Side-chain requirements of a minibinder for a Lactococcus dihydrolipoamide acyltransferase

An exposed β-sheet poses two chemical problems for a binder. Its edge presents backbone groups that need hydrogen-bond partners in place of water, while its face mixes hydrocarbon side chains with charges that are costly to bury. Such a site is examined here on a dihydrolipoamide acyltransferase from Lactococcus, whose sequence may represent one domain of the protein. All structures and effects on binding are computed, not measured, and may be mistaken.

Target sequence: MSEIKCGEIAFSHVTVDATNTAQALNSGSLPVFATPMMIALMENAAMRAISHHLEDTESSVGIQINVSHDLASPIGAEIIAKATVIAVDRRKITFEVEAKQGDKTIGKGTHTRFIVTNASFLNKISL

Starting binder, 64 residues: QKFSPTTKKMIDWVYSEASELIEILKANGQKSARVILEDDRLAVFIIKDKNTDKWKIEVVEYDQ

In silico complex, binder last:
Amino acid sequence: MSEIKCGEIAFSHVTVDATNTAQALNSGSLPVFATPMMIALMENAAMRAISHHLEDTESSVGIQINVSHDLASPIGAEIIAKATVIAVDRRKITFEVEAKQGDKTIGKGTHTRFIVTNASFLNKISL
Amino acid sequence: QKFSPTTKKMIDWVYSEASELIEILKANGQKSARVILEDDRLAVFIIKDKNTDKWKIEVVEYDQ
Repeated sequence: MSEIKCGEIAFSHVTVDATNTAQALNSGSLPVFATPMMIALMENAAMRAISHHLEDTESSVGIQINVSHDLASPIGAEIIAKATVIAVDRRKITFEVEAKQGDKTIGKGTHTRFIVTNASFLNKISL
Repeated sequence: QKFSPTTKKMIDWVYSEASELIEILKANGQKSARVILEDDRLAVFIIKDKNTDKWKIEVVEYDQ
């Protein structure tokens, strides 16, 4: 892998629809953007922020997520997530993550990913 | 009309937080950072211009 630097950023987006609501995921009863889906969007941004540093045999895996989901978003809303590298400790990468609907922050916090070799990682967890 | 509305919102977000992002770069001895968008035809950088010694956001479009 090449050197990962603090301040590197990626964005991801999704539109809230019937498939990514709390109701659809059974994580709540309402047709609002599901917290697990906001987290998945934040992870996607974080993964993409560093993917160009990785060899084809390498991946980053999520090892910690610590966020709040402070505002609900209805079906039809566009959600944008941003991930920023704020710390690098060898293969452990810490991100600040934030999601917005328009100008409003709907959730934010931190996320940590660890860089692994694909074959070695999968062999260690094989049954 | 060069950017989708979503891409424009992402770039506007970078501009709105530029000073905070620059402080992260300075604190880590970095002179540039790449900003990854969902449009692969664009490259966006936060960069210290070596000619003016000022920080800027540079948007580069690939021919396609």

The binder's first helix lies across the target's Phe11, Ile80 and the charged Lys82, Glu98 and Lys100. Its first strand pairs with the target backbone at Ile9 and Phe11, and the following loop reaches the target's Ser12, His13 and Arg48. Each round mutates the working design, the best so far, and is judged against it. All mutations are in the binder.

1. L21Y/I24V/A33Y/E38D is computed to be strongly unfavorable, and the starting design stays. In the binder, Tyr33 gains a hydrogen bond to the backbone of target Ile9, and loop residue Asp38 forms a salt bridge with target Arg48. The helix, however, loses its hold on target Cys6 through the shortened Val24, and also its contacts with target Gly7 and Glu78. The two bulky tyrosines may displace it.

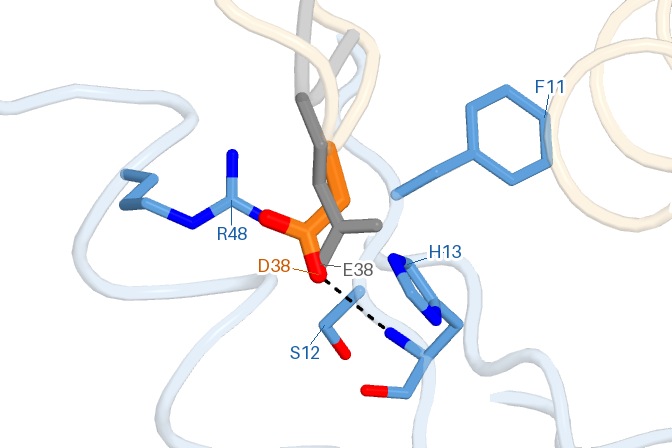
E38D beside target Phe11, Ser12, His13 and Arg48, with the old side chain gray, the new one orange and target residues blue. Only one of the repeated predictions is pictured each time, with dashes for its possible hydrogen bonds; some don't hold up in repeat predictions, and the text doesn't count them.

2. K9E/M10I/A33T is expected to enhance affinity and becomes the working design. In the helix, Glu9 gives up the lysine's salt bridge with target Glu78 but still rests against target Ile80. Ile10 keeps the methionine's contacts with target Phe11 and Ile80, losing Ser12. Thr33 makes no persistent contact here, although β-branched residues generally suit strands. The contacts do not explain the gain.

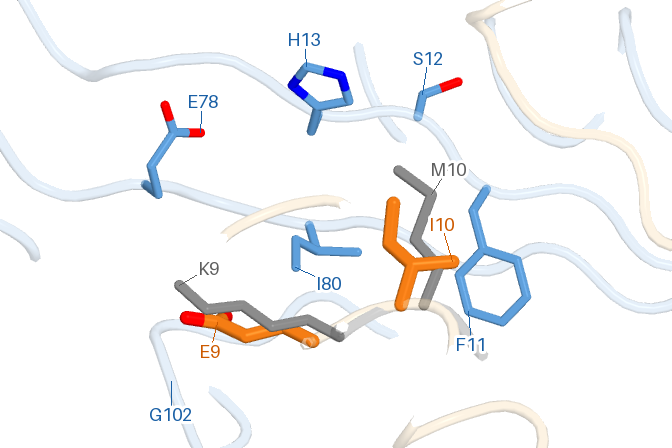
M10I and K9E with target Phe11, Ser12, Glu78 and Ile80.

3. With T6S/I10F/W13V, a large reduction in affinity is expected, and no reliable binding arrangement emerges. The three helix residues replaced all touched target Ile80, and Trp13 also spanned target Phe11, Lys82, Glu98 and Lys100. Valine probably cannot cover that area, while phenylalanine may crowd position 10. The variant is discarded.

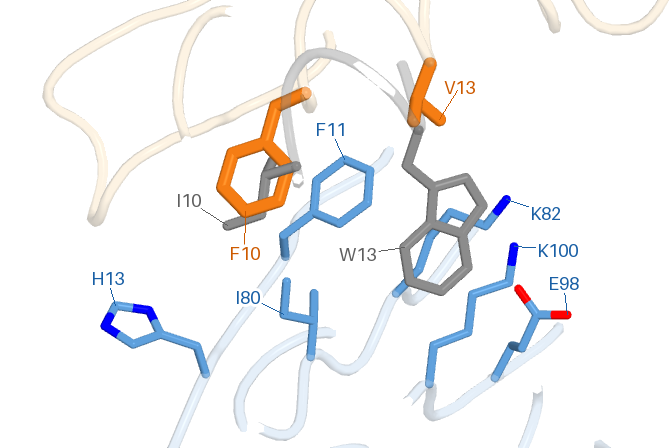
W13V and I10F with target Phe11, Ile80, Lys82, Glu98 and Lys100.

4. E17D/E38P is computed to be favorable and is carried forward. The shorter Asp17 keeps the helix's salt bridge with target Lys82 and, in this model, no longer approaches the like-charged target Glu98. In the loop, Pro38 gives up hydrogen bonds to target His13 and lies against target Phe11, Ser12 and His13. Less repulsion or a stiffer loop could account for the gain.

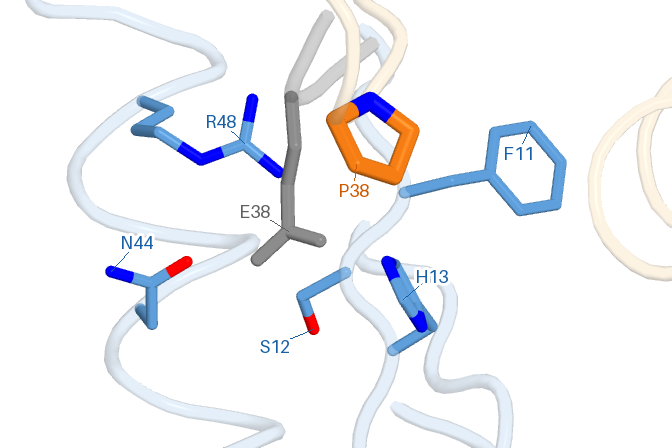
E38P with target Phe11, Ser12, His13 and Arg48.

5. K8Q/W13M/I24L is expected to reduce affinity sharply and is not kept. Binder position 8 has no lasting contact before or after, and Leu24 retains target Gly7 but loses Cys6. Met13 still reaches target Phe11 and Ile80 but abandons Lys82, Glu98 and Lys100. A flexible thioether seems a poor substitute for a broad indole ring that can lie along the hydrocarbon stems of charged side chains.

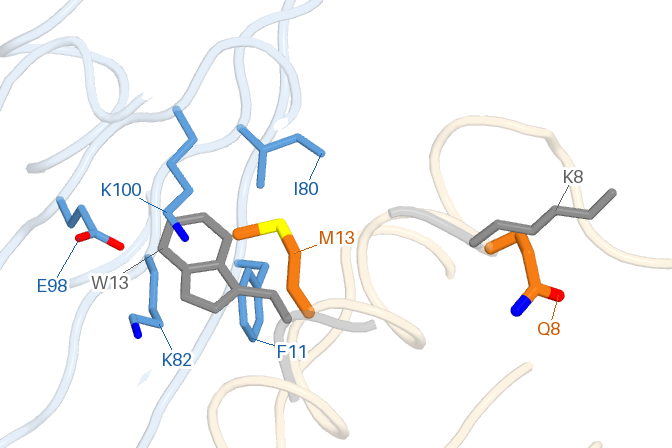
W13M and K8Q with target Phe11, Ile80, Lys82, Glu98 and Lys100.

6. The pair W13M/V35I is computed to be highly unfavorable and is dropped. In the strand, Ile35 meets target Ile9 and Phe11 just as valine did. Met13 now touches only target Phe11, and binder Ile24 lifts away from target Cys6 and Gly7. Because the strand mutation preserves its contacts, the missing tryptophan is the likelier cause.

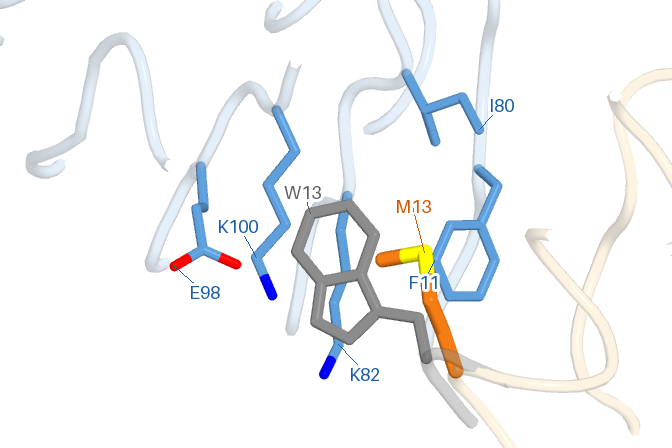
W13M with target Phe11, Ile80, Lys82, Glu98 and Lys100.

7. For L21R/V35E/I36V, the computed effect is severely unfavorable, and the binder cannot be placed with confidence. Binder Val35 lay against target Ile9 and Phe11, next to the backbone pairing made by residue 36. A carboxylate there would probably lose its water without finding a partner. Arg21 introduces another charge where leucine touched target Gly7. The working design stands.

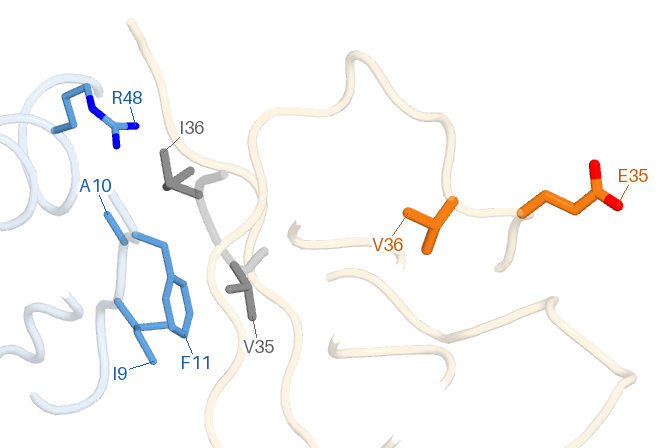
I36V and V35E, laid onto the earlier design's pose, with target Ile9, Ala10, Phe11 and Arg48.

8. E9K/I10M/L37M is expected to leave affinity essentially unchanged and is not adopted. Binder Lys9 trades contact with target Ile80 for a salt bridge with target Asp103, and Met10 covers the same Phe11 and Ile80 as isoleucine. Met37 retains the backbone hydrogen bond to target Arg48. Since this reverses two mutations from round 2, positions 9 and 10 appear to allow some latitude.

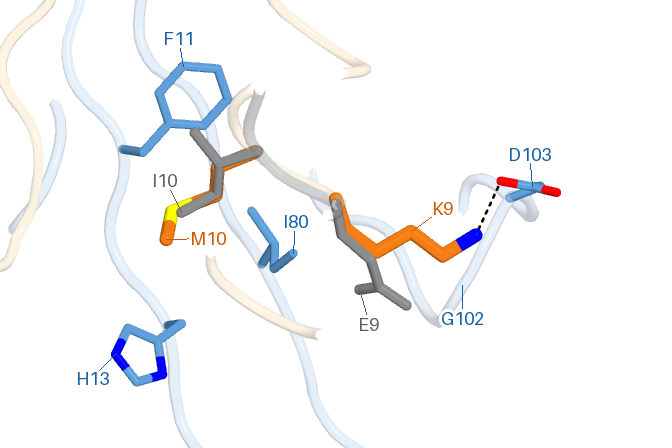
I10M and E9K with target Phe11, Ile80 and Asp103.

9. E9R/W13L/I24V/L37E is computed to be very unfavorable, yields no dependable complex and is set aside. Leucine is hydrophobic but lacks the tryptophan's reach from target Phe11 to Lys100, consistent with the earlier replacements at position 13. Valine also shortens the side chain that met target Cys6 and Gly7, and the charge changes at binder positions 9 and 37 may contribute.

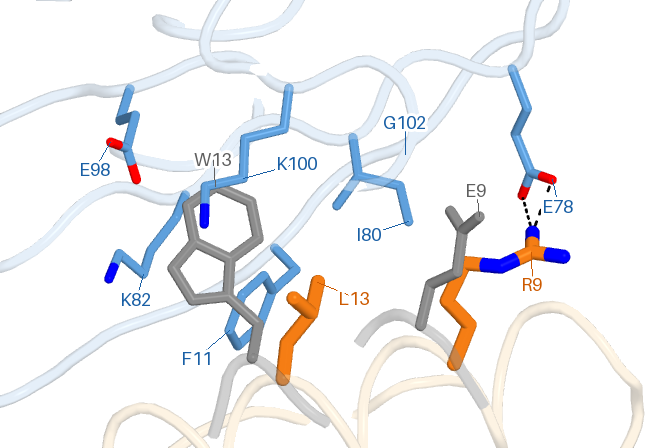
W13L and E9R with target Phe11, Ile80, Lys82, Glu98 and Lys100.

10. Enhanced affinity is expected from T6I/L21T/V35I/I36N, which becomes the working design. Binder Ile6 adds target Glu78 to its contacts with His13 and Ile80, whereas Thr21 only grazes the target. Ile35 stays against target Ile9 and Phe11, which supports blaming the methionine in round 6. Asn36 preserves the strand pairing and adds a hydrogen bond to the backbone of target Arg48. This bond and the wider helix contact are plausible benefits, outweighing whatever it costs that binder Asp17 and Glu20 now approach target Glu98 and Glu96.

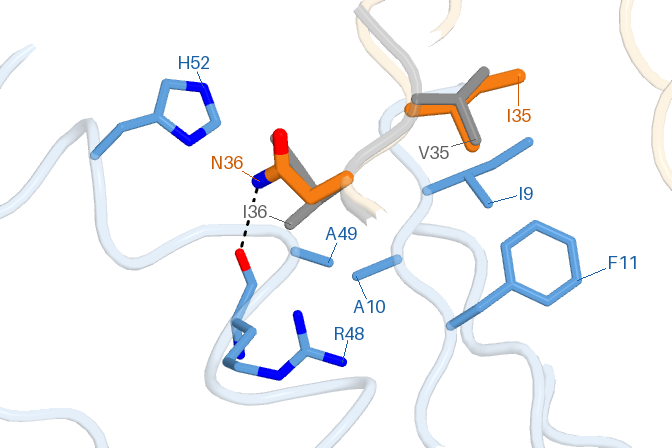
I36N and V35I with target Ile9, Ala10, Phe11 and Arg48.

11. I35S/N36L/L37M is expected to reduce affinity greatly, with no credible bound structure, and is rejected. Methionine at 37 was tolerated in round 8, which directs suspicion to the strand. Ser35 offers little hydrocarbon to target Ile9 and Phe11, and the Leu36 side chain cannot hydrogen-bond to target Arg48. As isoleucine at 36 was compatible with a complex, serine may be the greater problem.

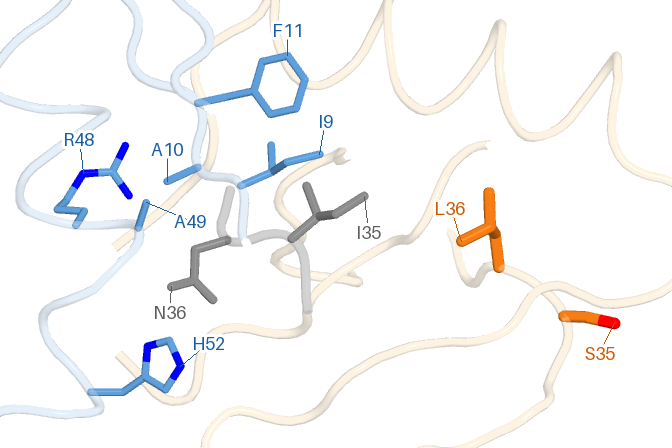
N36L and I35S, laid onto the earlier design's pose, with target Ile9, Ala10, Phe11 and Arg48.

12. V14L/R34K/N36D is computed to be unfavorable and is not retained. Binder Leu14 still meets target Phe11, but Lys34 loses the backbone hydrogen bond to target Ile9. Asp36 forms a salt bridge with target Arg48, while the hydrogen bonds that positions 36 and 37 made to that residue disappear. The ion pair apparently fails to compensate for these losses.

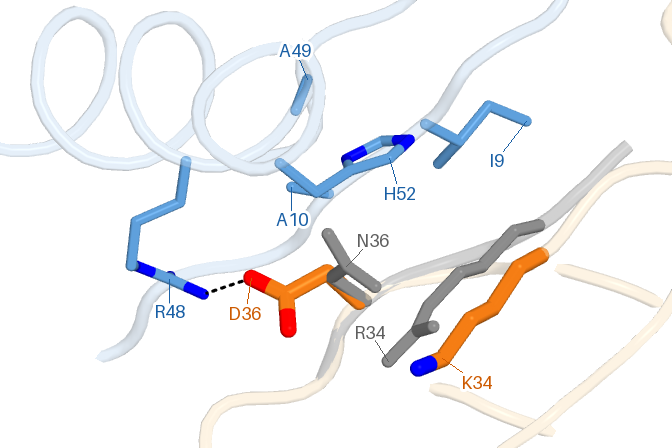
N36D and R34K with target Ile9, Ala10, Arg48 and His52.

13. A steep reduction in affinity is expected for W13R/P38R, so the working design remains. Binder Arg13 touches target Phe11 and Lys100 and hydrogen-bonds to the backbone of target Gly102, but leaves Ile80, Lys82 and Glu98. Arg38 bonds through its backbone to target Arg48 and relinquishes the proline's contacts. New polar bonds seem unable to replace the surface covered by the two rings.

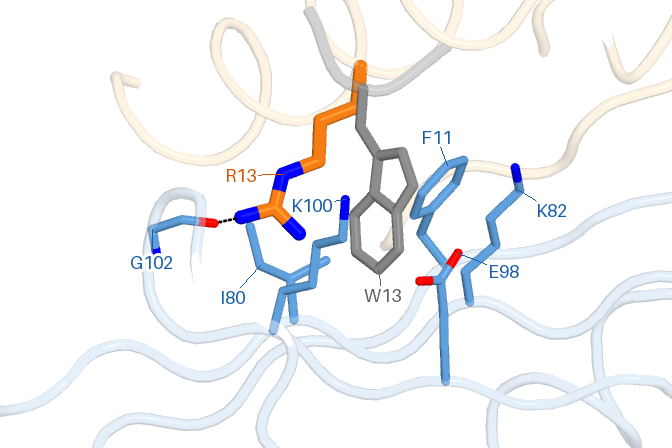
W13R with target Phe11, Ile80, Lys100 and Gly102.

14. E20Q/T33I/R34N/L37F is computed to be strongly unfavorable and is discarded. Binder Gln20 removes the like-charge approach to target Glu96, but the strand and loop loosen. In the working design, Thr33 hydrogen-bonds to the backbone of target Gly7 and Glu8, and isoleucine, which has no hydroxyl, loses both bonds. Asn34 no longer pairs with target Ile9, and Phe37 only brushes target Arg48.

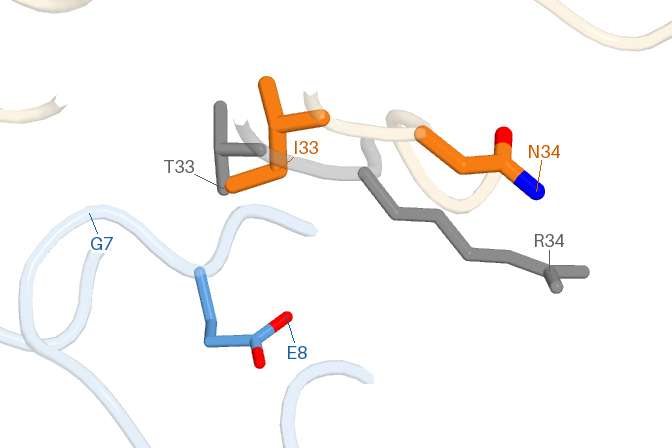
T33I and R34N with target Gly7 and Glu8.

15. E9Q/D17E/L25R/Q30R is expected to reduce affinity substantially and goes no further. Binder Gln9 and Glu17 reproduce the earlier contacts, including the salt bridge with target Lys82. Arg25 gains a hydrogen bond to the backbone of target Cys6, but Arg30 largely withdraws from target Lys5, and Thr33 loses its bond to target Gly7. Added positive charge near that lysine may unsettle this end of the interface.

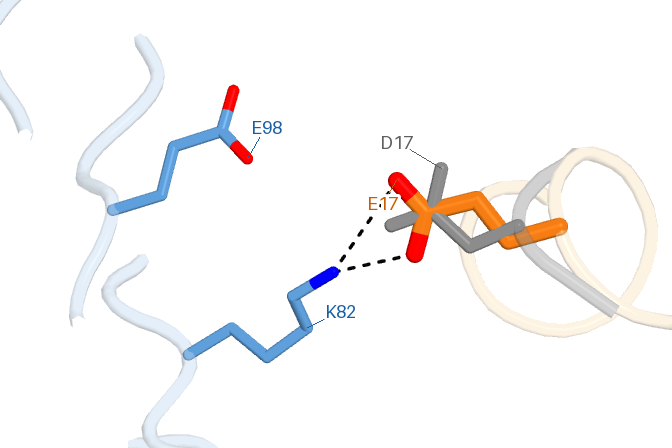
D17E with target Lys82 and Glu98.

16. The computed effect of L25Y/R34N/P38F is heavily unfavorable, and it is not adopted. Binder Tyr25 hydrogen-bonds to the backbone of target Gly7, perhaps displacing Thr33, which loses that partner. Asn34 again fails to pair with target Ile9. Phe38, though larger than proline, touches only target His13, suggesting that shape matters more than bulk in this loop.

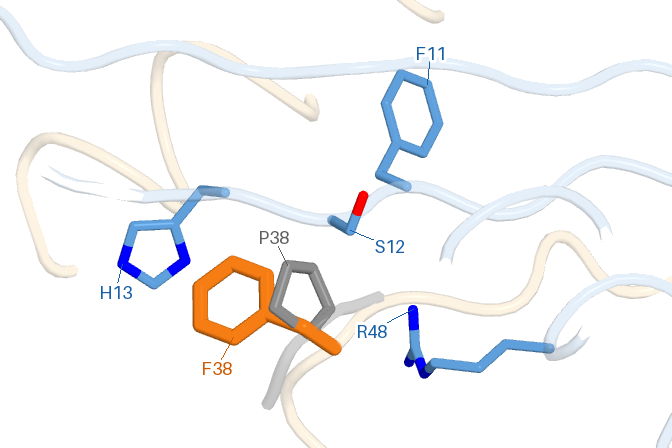
P38F with target Phe11, Ser12, His13 and Arg48.

17. I24V/T33I/I35V/L37E is expected to reduce affinity by a wide margin and is dropped. Binder Val24, Val35 and Glu37 keep their predecessors' contacts. Ile33 rests against target Glu8 but forms neither of the threonine's hydrogen bonds. Together with round 14, this points to a role for the hydroxyl, although neither round tests it alone.

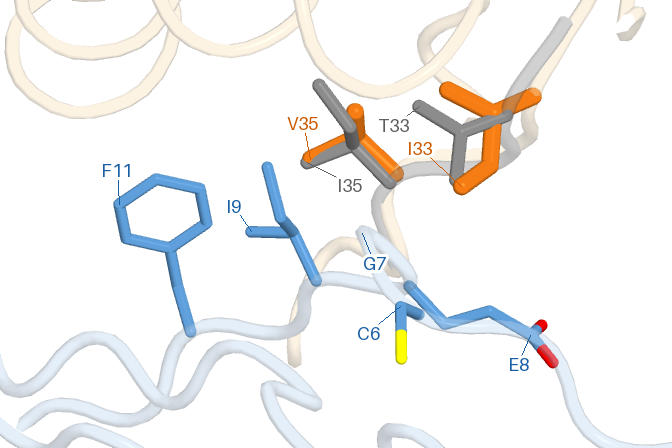
T33I and I35V with target Gly7, Glu8, Ile9 and Phe11.

18. E9V/E20R/L37G is computed to be unfavorable, leaving the working design in place. Binder Val9 touches target Ile80 and Gly102, Arg20 turns a like-charge approach to target Glu96 into a salt bridge, and Gly37 keeps the backbone bond to target Arg48. These contacts do not explain the loss. Glycine may loosen the loop, and valine is a comparatively poor helix former.

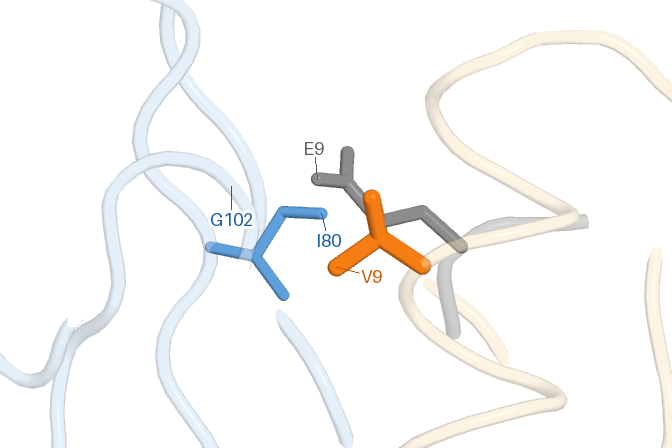
E9V with target Ile80 and Gly102.

19. For E9Q/R34P/P38A, affinity is expected to fall considerably, and the variant is not kept. Binder Gln9 maintains contact with target Ile80. Pro34 has no amide hydrogen and generally disrupts strands, and the backbone bond to target Ile9 disappears, as does the bond from Thr33 to target Gly7. Ala38 only skims the surface that proline occupied.

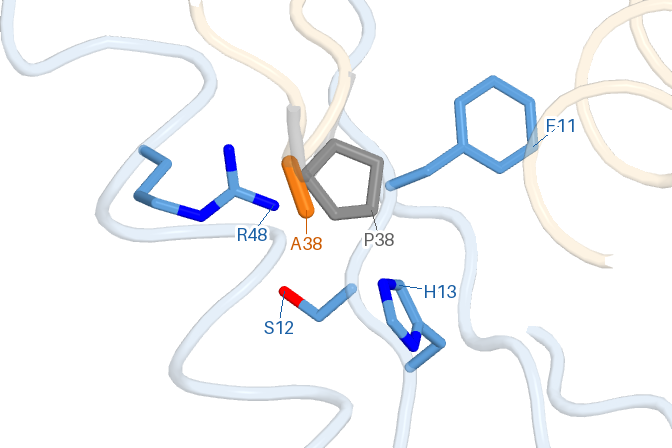
P38A with target Phe11, Ser12, His13 and Arg48.

The best design overall is that of round 10, which carries T6I/K9E/M10I/E17D/L21T/A33T/V35I/I36N/E38P. It is computed to be far more favorable than the starting binder, and its interface is predicted with confidence.

Final sequence: QKFSPITKEIIDWVYSDASETIEILKANGQKSTRINLPDDRLAVFIIKDKNTDKWKIEVVEYDQ

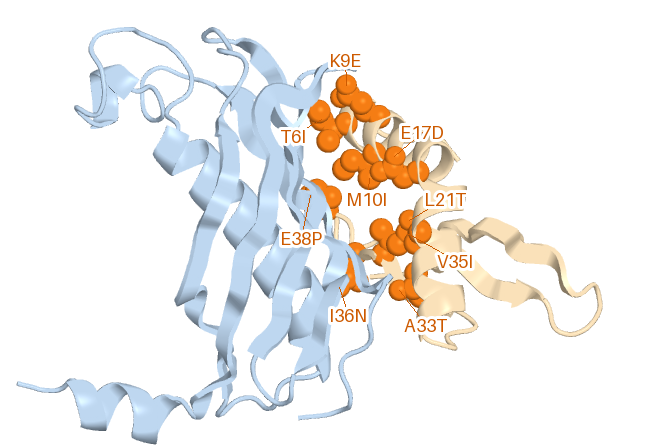
The whole final complex, with the target pale blue, the binder pale orange and side chains that differ from the start shown as orange spheres.

Because mutations were made in groups, the preferences of individual positions are inferences. On the sheet face, the predictions favor hydrophobic cover for target Phe11 and Ile80. Binder Trp13 appears central, since every variant with valine, methionine, leucine or arginine there is expected to bind much more weakly. Around it, the favored residues are isoleucine at 6, isoleucine or methionine at 10, and valine at 14, with aspartate at 17 to pair with target Lys82. Binder Ile24 extends the helix contact to target Cys6.

Along the sheet edge, the predictions favor intact backbone pairing. The binder strand is best served by a threonine hydroxyl at 33 for target Gly7 and Glu8, arginine retained at 34, a β-branched hydrophobe at 35 against target Ile9 and Phe11, and a neutral amide at 36 for the backbone of target Arg48. In the loop, leucine or methionine at 37 and a compact proline at 38 complete the interface.

The computed outcomes argue against replacing the tryptophan, placing a polar or charged residue at 35, introducing proline into the strand, and putting bulky residues at 25 or 38. They also give little reason to pursue extra salt bridges, as none of the variants that add one is expected to enhance affinity.